The target was an SMI1/KNR4 family protein.

Target sequence: MTDANHADADDLLRLTALCPPPMESGKSRSDPSEQTVRNIPGSHHNLVRTYGTGCFDEFLWIFATGADNVNLDIDAATSTTQSTLGLKDAPTLREALSRHHTTPEDLIQWGVTDNGDSLLWIPDGDPAGWPTAVIQAGQLDFAISPRSSTGVVLDLLTGALRLRFFPDDFPSSHPEFSPNPYT

Starting nanobody, numbered sequentially along the chain: EVQLVESGGGLVQPGGSLRLSCAASGFDISLFAIAWFRQAPGKEREGVSGIDNIDGSTYYADSVKGRFTISSDNAKNTVYLQMNSLRPEDTAVYYCARPSIFSDYYYRPEEMKYWGKGTLVTVSS

Predicted starting complex, target first:
């Protein structure tokens, strides 16, 4: 396994080259992730510090800890999704997560798609090494990536990760990031 | 991928009833607001009713309040518009539509991301 901190820094650099962040000189929002209570990967704090909350290609939304908008807050979203997943009979998902010493009720949500698919860390061991589960809305299908949020975003936007339940027009040929319009 | 398919339109006499269905695929309606719009000949598309499936709140245009009822069936991924006491001025093509995730369901047409193709309702004696 490559050093997760170096791989994460390389991923963010590649991501900003592929999809430039908003003009920083005009950014007026505080970075809400700096006041986190929850222990999450440091690479995600860097992702949010770079882009803010918002979405890639009007499709892939990124959450933060302590976001003013509750819909974009990691803790609020995680609480709702853990409750929903805990009520479902999902033996294939539970089996896959058991290999990571984790249950659906433990997953920590860092993003969502515009179709309601969830992107969540599997909190097994050190946060720097947490993989990502991507669970289809309606919970019929899922995928697990060994990468954290920044790496998953990069892989989705470059096409290195292709999910059969994602729309054919994502990613676009020129990915764009749109800051959150809702406050 | 994302599709909204309206059905249930037809010809009905004034005072009659129709139930429109909006069958959704490619997303889970329980996570979204869904709205009905209509467009009469020679007129602009206008909001009719909407439902936010997260909290169950509903909206009705003044012209249909008390006569139309919106509801959803999450198991069938379908939203319904029950239209009672129909009038000739309700004649229109009816569309269901979905905004982006997190958008308000109280809607102007420009806030909708996906549209159905519509179903025609004709109220005529």
């Amino acid at each position: 396994m490559t050093d997760a901190n170096h791989a994460d820094a390389d991923d963010l650099l590649r991501l900003t080259a592929l999809c430039p962040p908003p003009m920083e000189s005009g950014k007026s929002r505080s970075d809400p992730s700096e006041q986190t209570v929850r222990n999450i990967p440091g690479s995600h704090h860097n992702l949010v510090r770079t882009y803010g909350t918002g979405c890639f290609d009007e499709f892939l939304w990124i959450f933060a800890t302590g976001a003013d908008n509750v819909n974009l807050d990691i803790d609020a979203a995680t609480s709702t999704t853990q409750s929903t997943l805990g009520l479902k009979d999902a033996p294939t998902l539970r089996e896959a997560l058991s290999r990571h010493h984790t249950t659906p009720e433990d997953l920590i949500q860092w993003g969502v798609t515009d179709n309601g698919d969830s992107l969540l860390w599997i909190p097994d061991g050190d946060p720097a090494g947490w993989p990502t589960a991507v669970i289809q809305a309606g919970q019929l299908d899922f995928a697990i990536s060994p990468r954290s949020s920044t790496g998953v975003v990069l892989d989705l936007l470059t096409g290195a990760l292709r999910l059969r339940f994602f729309p054919d027009d994502f990613p676009s040929s020129h990915p764009e990031f749109s800051p959150n319009p809702y406050t | 991928e994302v599709q909204l398919v309206e059905s249930g339109g037809g010809l009905v006499q004034p005072g009659g009833s129709l139930r429109l269905s909006c069958a959704a695929s490619g997303f889970d309606i329980s996570l979204f607001a869904i709205a009905w719009f209509r467009q009469a000949p020679g007129k602009e598309r206008e909001g009719v009713s909407g439902i936010d499936n997260i909290d169950g709140s509903t909206y009705y245009a003044d012209s249909v309040k008390g006569r139309f009822t919106i509801s959803s069936d999450n198991a069938k991924n379908t939203v319904y518009l029950q239209m009672n006491s129909l009038r000739p001025e309700d004649t229109a093509v009816y569309y269901c539509a979905r905004p982006s995730i997190f958008s308000d369901y109280y809607y102007r047409p420009e806030e909708m991301k996906y549209w159905g193709k519509g179903t025609l309702v004709t109220v005529s004696s």

All structures and outcomes below came from computational modelling, and actual binding may differ.

The first variant changed the binder's G to T at position 26 and R to H at position 98. G26, in CDR1, had grazed target N115, while R98, in CDR3, had formed a salt bridge with target D114 and hydrogen bonds to its backbone and to N115. The variant ranked far lower than the starting design, which remained the template for further edits. It could not be placed reliably on the target. Histidine, shorter and mostly uncharged, probably could not replace the salt bridge, although T26 may also have contributed.

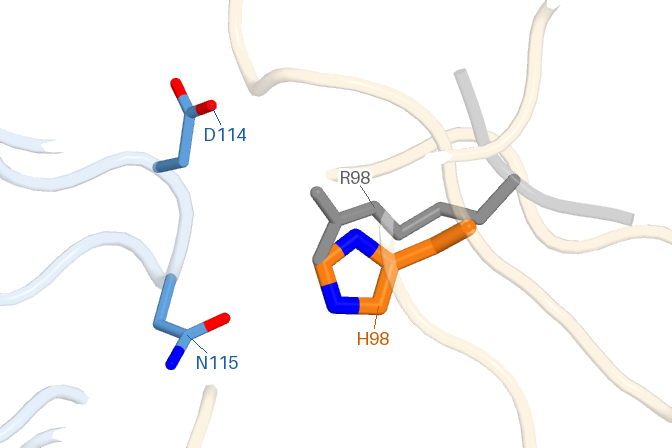
R to H at position 98 near target D114 and N115, with the old side chain gray, the new one orange and target residues blue. These views use one predicted model apiece and draw its polar contacts as dashes; the description keeps to bonds found in a majority of the models.

Two CDR3 edits followed, S to G at position 100 and F to L at position 102. S100 had brushed target D114 and Y182, and F102 had packed against target W61, F63, N71, L72, V112 and Y182. The pair was predicted to be harmful and was dropped. Its placement was too uncertain to suggest which edit mattered.

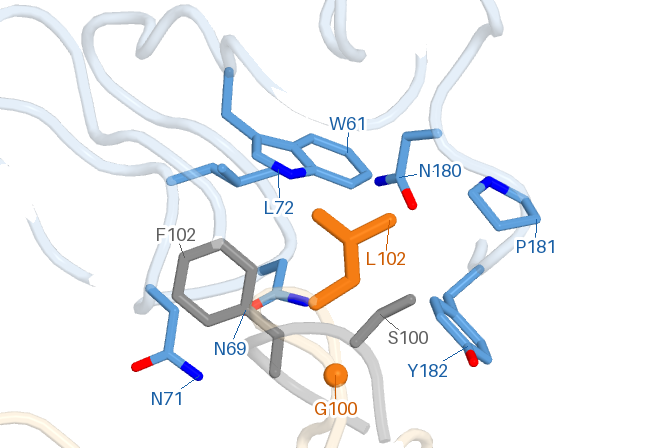
The edits at positions 100 and 102 near target W61, N71, L72 and Y182.

S to A at position 30 and D to K at position 104 replaced binder residues with no consistent target contact. This variant ranked higher and became the template. Neither new residue engaged the target steadily, so contacts did not explain the gain. Removing a negative charge may have suited the acidic target.

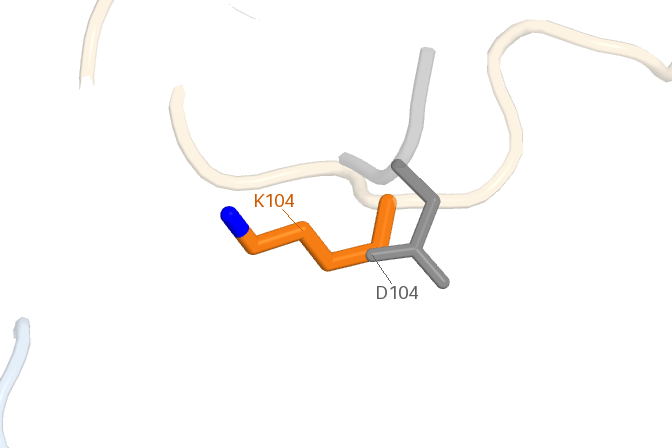
D to K at position 104, with no target residue close enough to draw.

Next came K to E at position 113 and Y to F at position 114. Binder K113 had formed a salt bridge with target D114 and a hydrogen bond to the target's E58 backbone, while binder Y114 lay lightly against target N115. The edits were predicted to be very harmful and were discarded. No dependable binding arrangement emerged. Placing glutamate beside acidic target residues was the likelier cause, though the lost tyrosine hydroxyl was not tested separately.

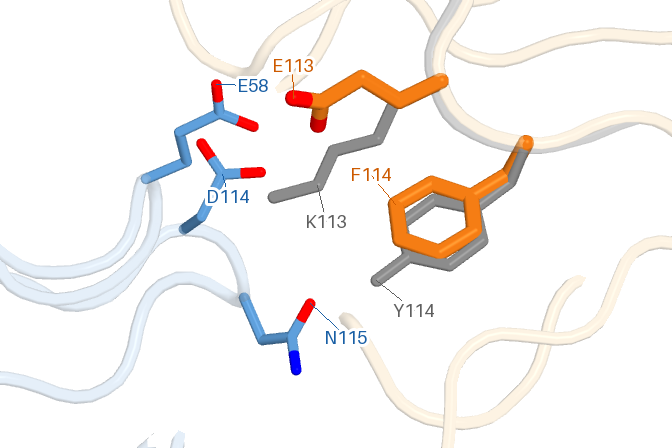
The edits at positions 113 and 114, overlaid on the earlier pose, near target E58, D114 and N115.

F to A at position 102 removed a ring that, in this template, rested on target W61, F63, N71, L72 and V112. The edit was predicted to be helpful and was kept. A102 packed against W61, L72 and Y182, and its backbone hydrogen-bonded to target N69. Binder S103 gained a backbone bond to N71 and S100 settled against Y182, although some contacts with D114 and N115 were lost. The smaller side chain probably let the CDR3 backbone approach the target's asparagines.

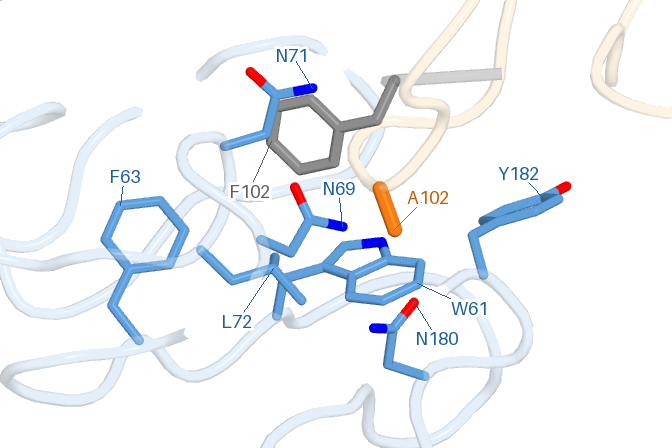
F to A at position 102 among target W61, F63, N69, N71, L72 and Y182.

F to H at position 27 altered a CDR1 residue that packed on target N115. The variant ranked lower and was set aside. H27 made only glancing contact, and binder Y114 lost a hydrogen bond to target D114, while binder S100 and I101 gained bonds there. The more polar ring probably packed less well.

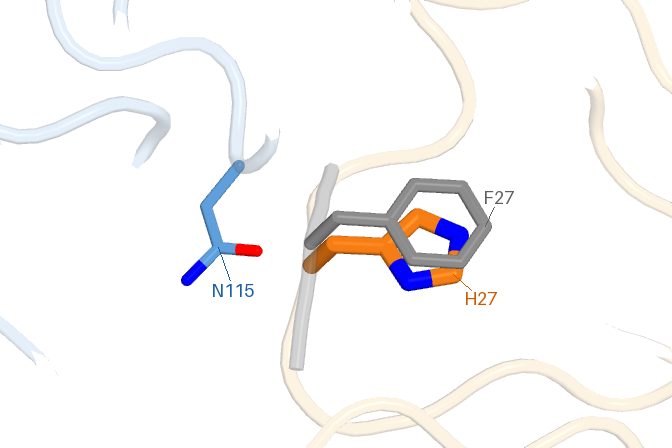
F to H at position 27 beside target N115.

F to R at position 32 was combined with S to W at position 103. F32, in CDR1, had lain against target N115 and G116, and S103 had bonded through its backbone to target N71. The combination ranked far below the template. R32 exchanged packing for a hydrogen bond to the target's D114 backbone. W103 kept the N71 bond, but binder A102 lost contact with L72. Either the missing phenyl ring or the bulky tryptophan could have been responsible.

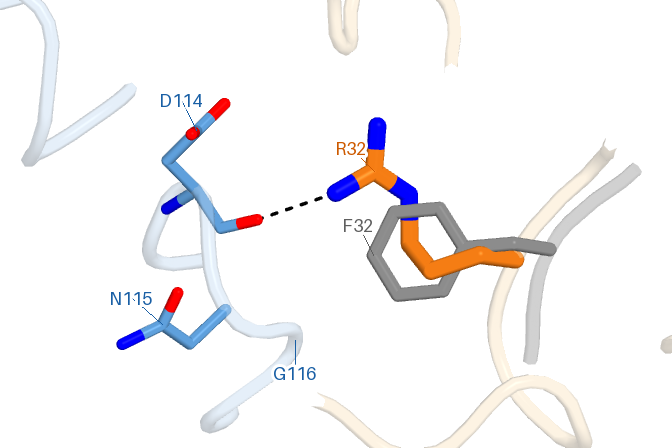
F to R at position 32 near target D114, N115 and G116.

Another variant carried D to N at position 52 and A to F at position 102. D52, in CDR2, had no steady target contact, whereas A102 touched target W61, L72, Y182 and N69. These edits were predicted to be harmful and were not retained. N52 remained unengaged. F102 packed broadly again, but the backbone bonds from positions 102 and 103 to N69 and N71 disappeared, consistent with a large ring holding the loop away.

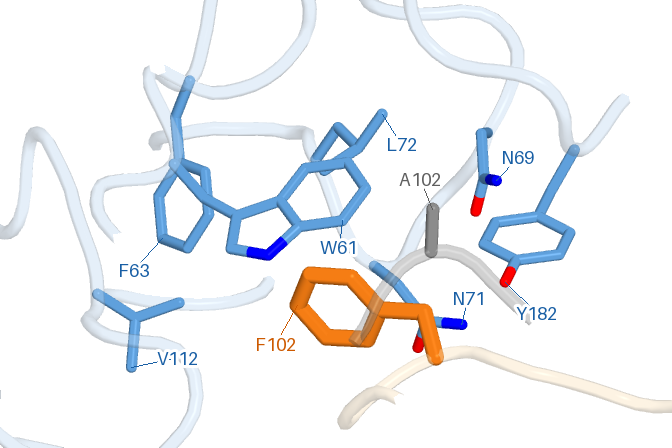
A to F at position 102 among target W61, N69, N71, L72, V112 and Y182.

D to R at position 28 reversed the charge of a CDR1 residue at the fringe of target N115 and G138. It ranked lower, leaving the template unchanged. R28 packed on target A137 and G138 but approached target K88, where repulsion between positive charges plausibly outweighed the added packing.

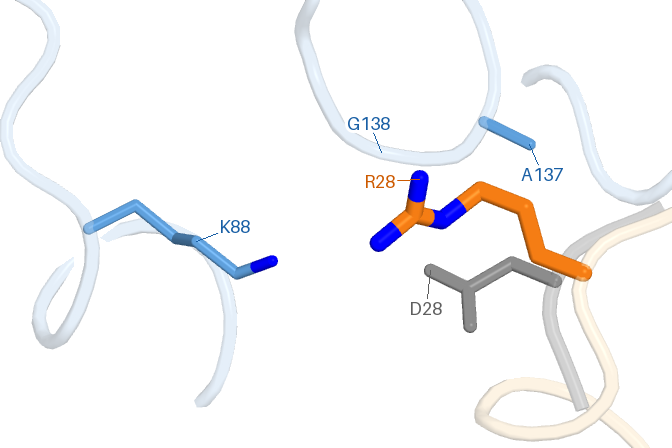
D to R at position 28 near target K88, A137 and G138.

A to F at position 102 was then paired with K to E at position 104. A102 sat against target W61, L72 and Y182 and bonded to N69. K104 by now packed on target N69 and T183 and hydrogen-bonded to the T183 backbone. The prediction was that the pair would be very harmful, and it was dropped. F102 again packed extensively without the backbone bonds to N69 and N71, and E104 made no lasting contact. Both changes may have loosened the CDR3 tip.

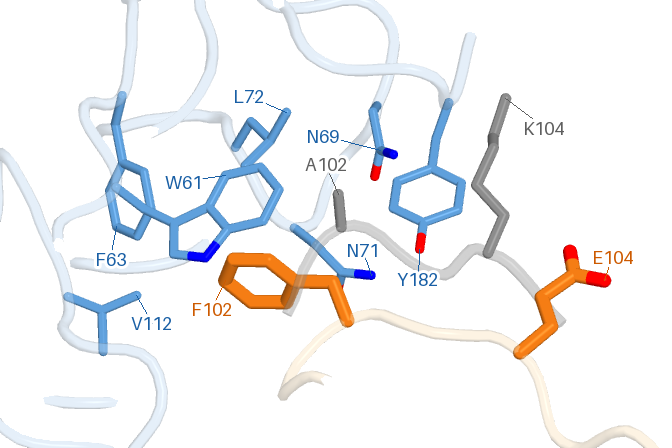
The edits at positions 102 and 104, with target W61, F63, N69, N71, L72, V112 and Y182.

S to A at position 100 and S to F at position 103 replaced serines that contacted target Y182 and N71, respectively. The variant ranked far lower. A100 packed on target W61 instead, while F103 kept the N71 backbone bond and leaned on Y182. Binder K104 lost its hold on target T183, suggesting that the loop had rearranged unfavorably.

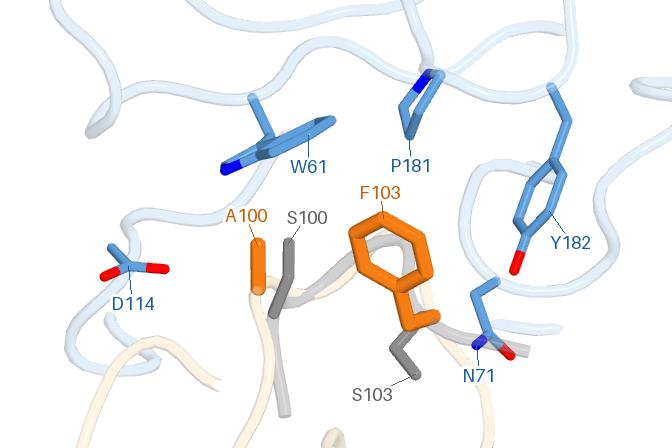
The edits at positions 100 and 103 near target W61, N71 and Y182.

R to N at position 98 accompanied S to I at position 103. R98 had held target D114 by a salt bridge and a hydrogen bond, and S103 had bonded to target N71. Together they were predicted to be very harmful. As with the earlier replacement of R98, no reliable placement resulted, pointing to the salt bridge without excluding an effect of I103.

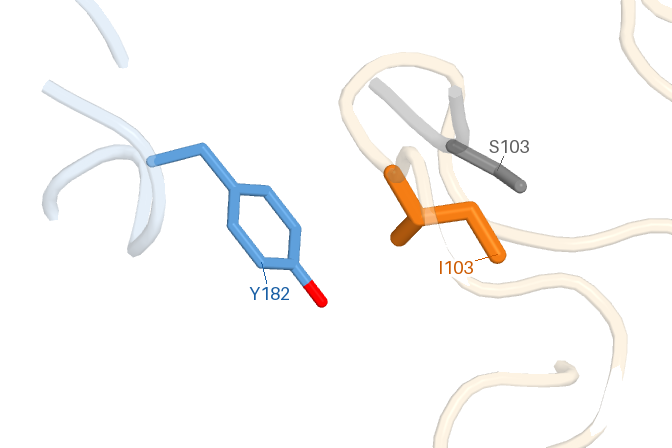
S to I at position 103 beside target Y182.

F to Y at position 32 and S to A at position 103 altered residues touching target N115 and G116, and N71, respectively. The template outranked this variant. A103 preserved the backbone bond, and Y32 hydrogen-bonded to the target backbone at D114 and G116 in place of the former packing. This site may have preferred a nonpolar ring, though the alanine could share responsibility.

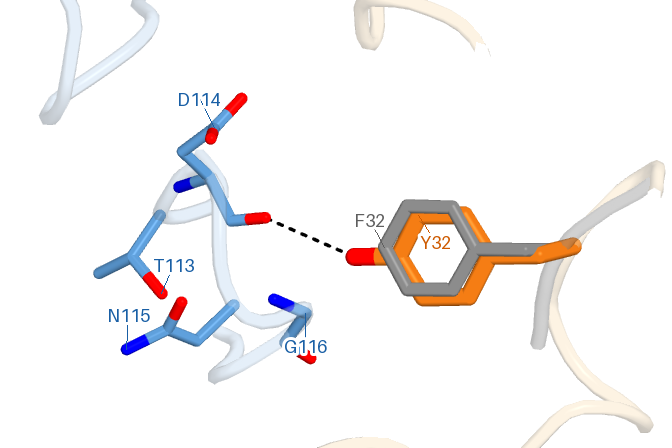
F to Y at position 32 near target T113, D114, N115 and G116.

S to M at position 100 and S to M at position 103 lengthened the residues contacting target Y182 and N71. This variant ranked lower. M100 had no stable contact, while M103 kept the N71 bond and packed on Y182. The binder shifted, gaining contacts with target V70 and T80 but losing those from F32 to N115 and K113 to E58. The longer side chains probably did not fit the original arrangement.

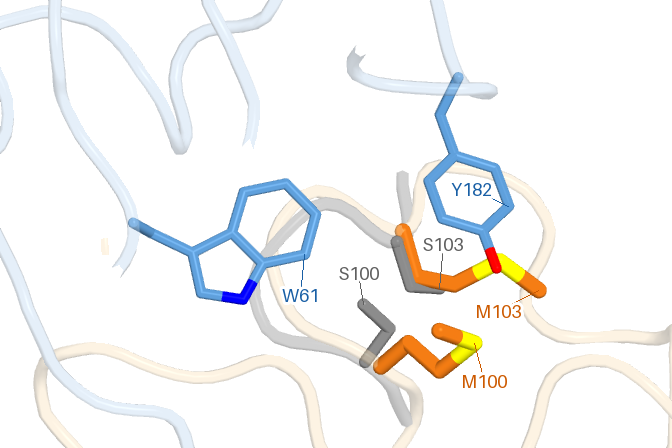
The S to M edits at positions 100 and 103 near target W61 and Y182.

F to I at position 32 removed the ring lying on target N115 and G116. Alone, this edit was predicted to be harmful. I32 only skimmed target D114, and binder Y114 lost its hydrogen bond there, although binder S100 and I101 gained bonds. Hydrophobicity alone was apparently insufficient, with a flat ring better suited to this surface.

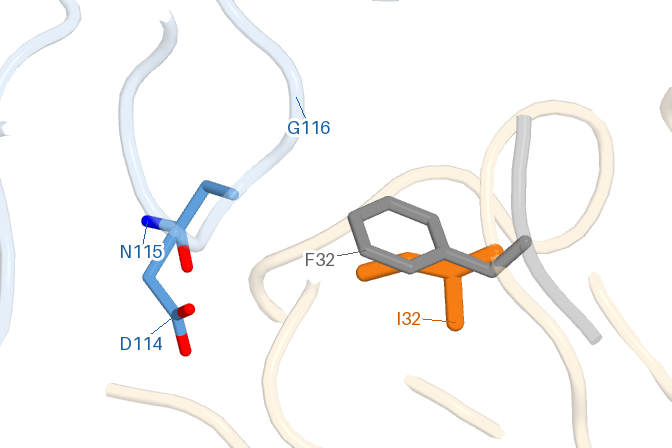
F to I at position 32 near target D114, N115 and G116.

D to E at position 28 came with A to G at position 102. D28 had grazed target N115 and G138, while A102 packed on target W61, L72 and Y182 and bonded to N69. The pair was predicted to be helpful and became the template. E28 packed on G138. G102 gave up side-chain packing but hydrogen-bonded through its backbone to both N69 and target N180, and binder E110 gained a backbone bond to Y182. Binder K104 lost some contacts but stayed against T183. Glycine probably allowed a closer fit, though the longer glutamate may also have helped.

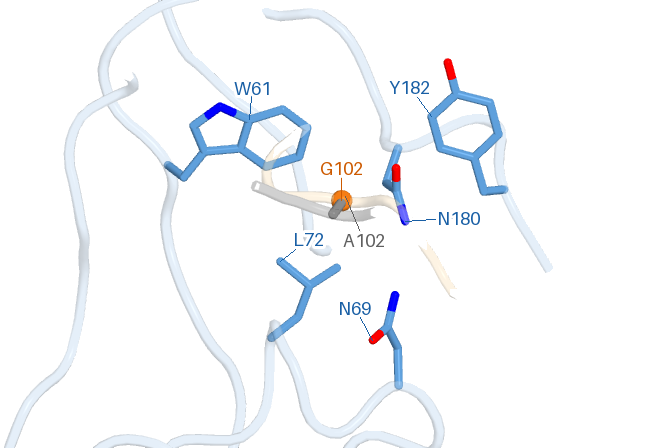
A to G at position 102 near target W61, N69, L72, N180 and Y182.

F to A at position 32 was tested with S to N at position 103. F32 still covered target N115 and G116, and the S103 backbone now bonded to target N69 and N71. The variant ranked far below the new template. Its position on the target was unresolved, plausibly because the ring was lost, although N103 may have contributed.

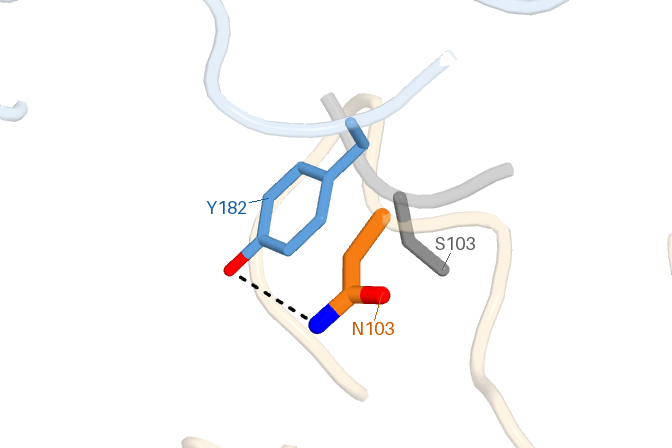
S to N at position 103 beside target Y182.

G to A at position 102 was combined with Y to D at position 105. G102 had bonded to target N69 and N180, and Y105 had just reached target T183. The edits were predicted to be very harmful and were discarded. A102 regained its packing but lacked the N180 bond, D105 made no steady contact, and the binder's K104 and E110 lost their contacts with T183 and Y182. Because alanine had been accommodated earlier, the added negative charge may have explained part of the drop.

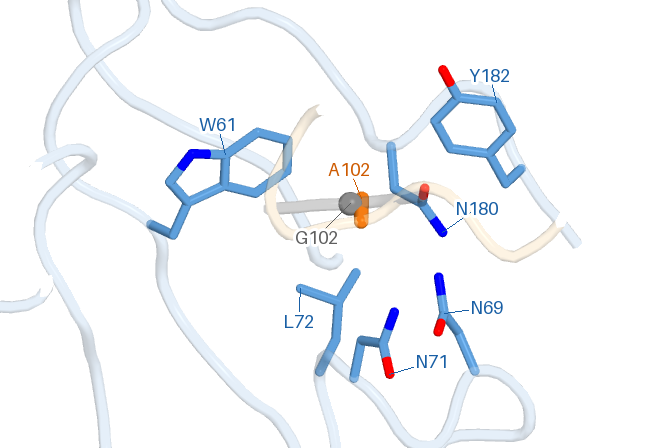
G to A at position 102 near target W61, N69, N71, L72, N180 and Y182.

The best design overall carried D to E at position 28, S to A at position 30, F to G at position 102 and D to K at position 104. It ranked far higher than the start, with a confidently predicted interface.

Final sequence: EVQLVESGGGLVQPGGSLRLSCAASGFEIALFAIAWFRQAPGKEREGVSGIDNIDGSTYYADSVKGRFTISSDNAKNTVYLQMNSLRPEDTAVYYCARPSIGSKYYYRPEEMKYWGKGTLVTVSS

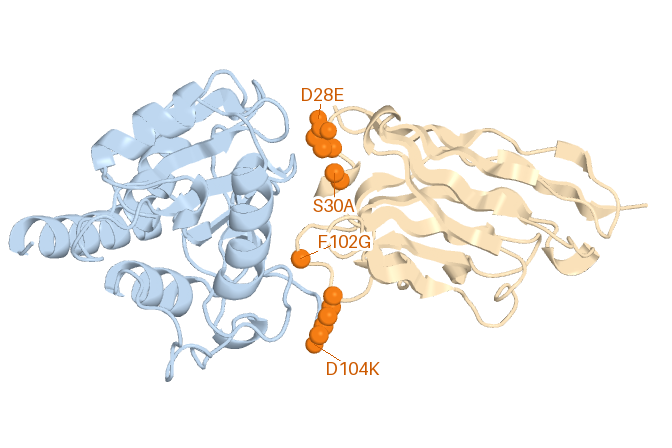
The final complex, with the target pale blue, the binder pale orange and side chains differing from the start shown as orange spheres.

Overall, the predictions favored positive binder residues at positions 98 and 113 around target D114, supported by a hydrogen bond from binder Y114. They favored phenylalanine at positions 27 and 32 near target N115 and G116, and an acidic residue over arginine at position 28, near target K88. In CDR3, binder I101 supplied hydrophobic packing on target W61 and V112, while a very small residue at position 102, followed by serine, suited backbone bonding to target N69, N71 and N180. Lysine at position 104 lay against target T183. The changes to avoid were loss of the D114 salt bridges or the CDR1 phenyl rings, bulky residues at positions 100, 102 and 103, and acidic residues at positions 104 and 105, although many of these were tested only in pairs.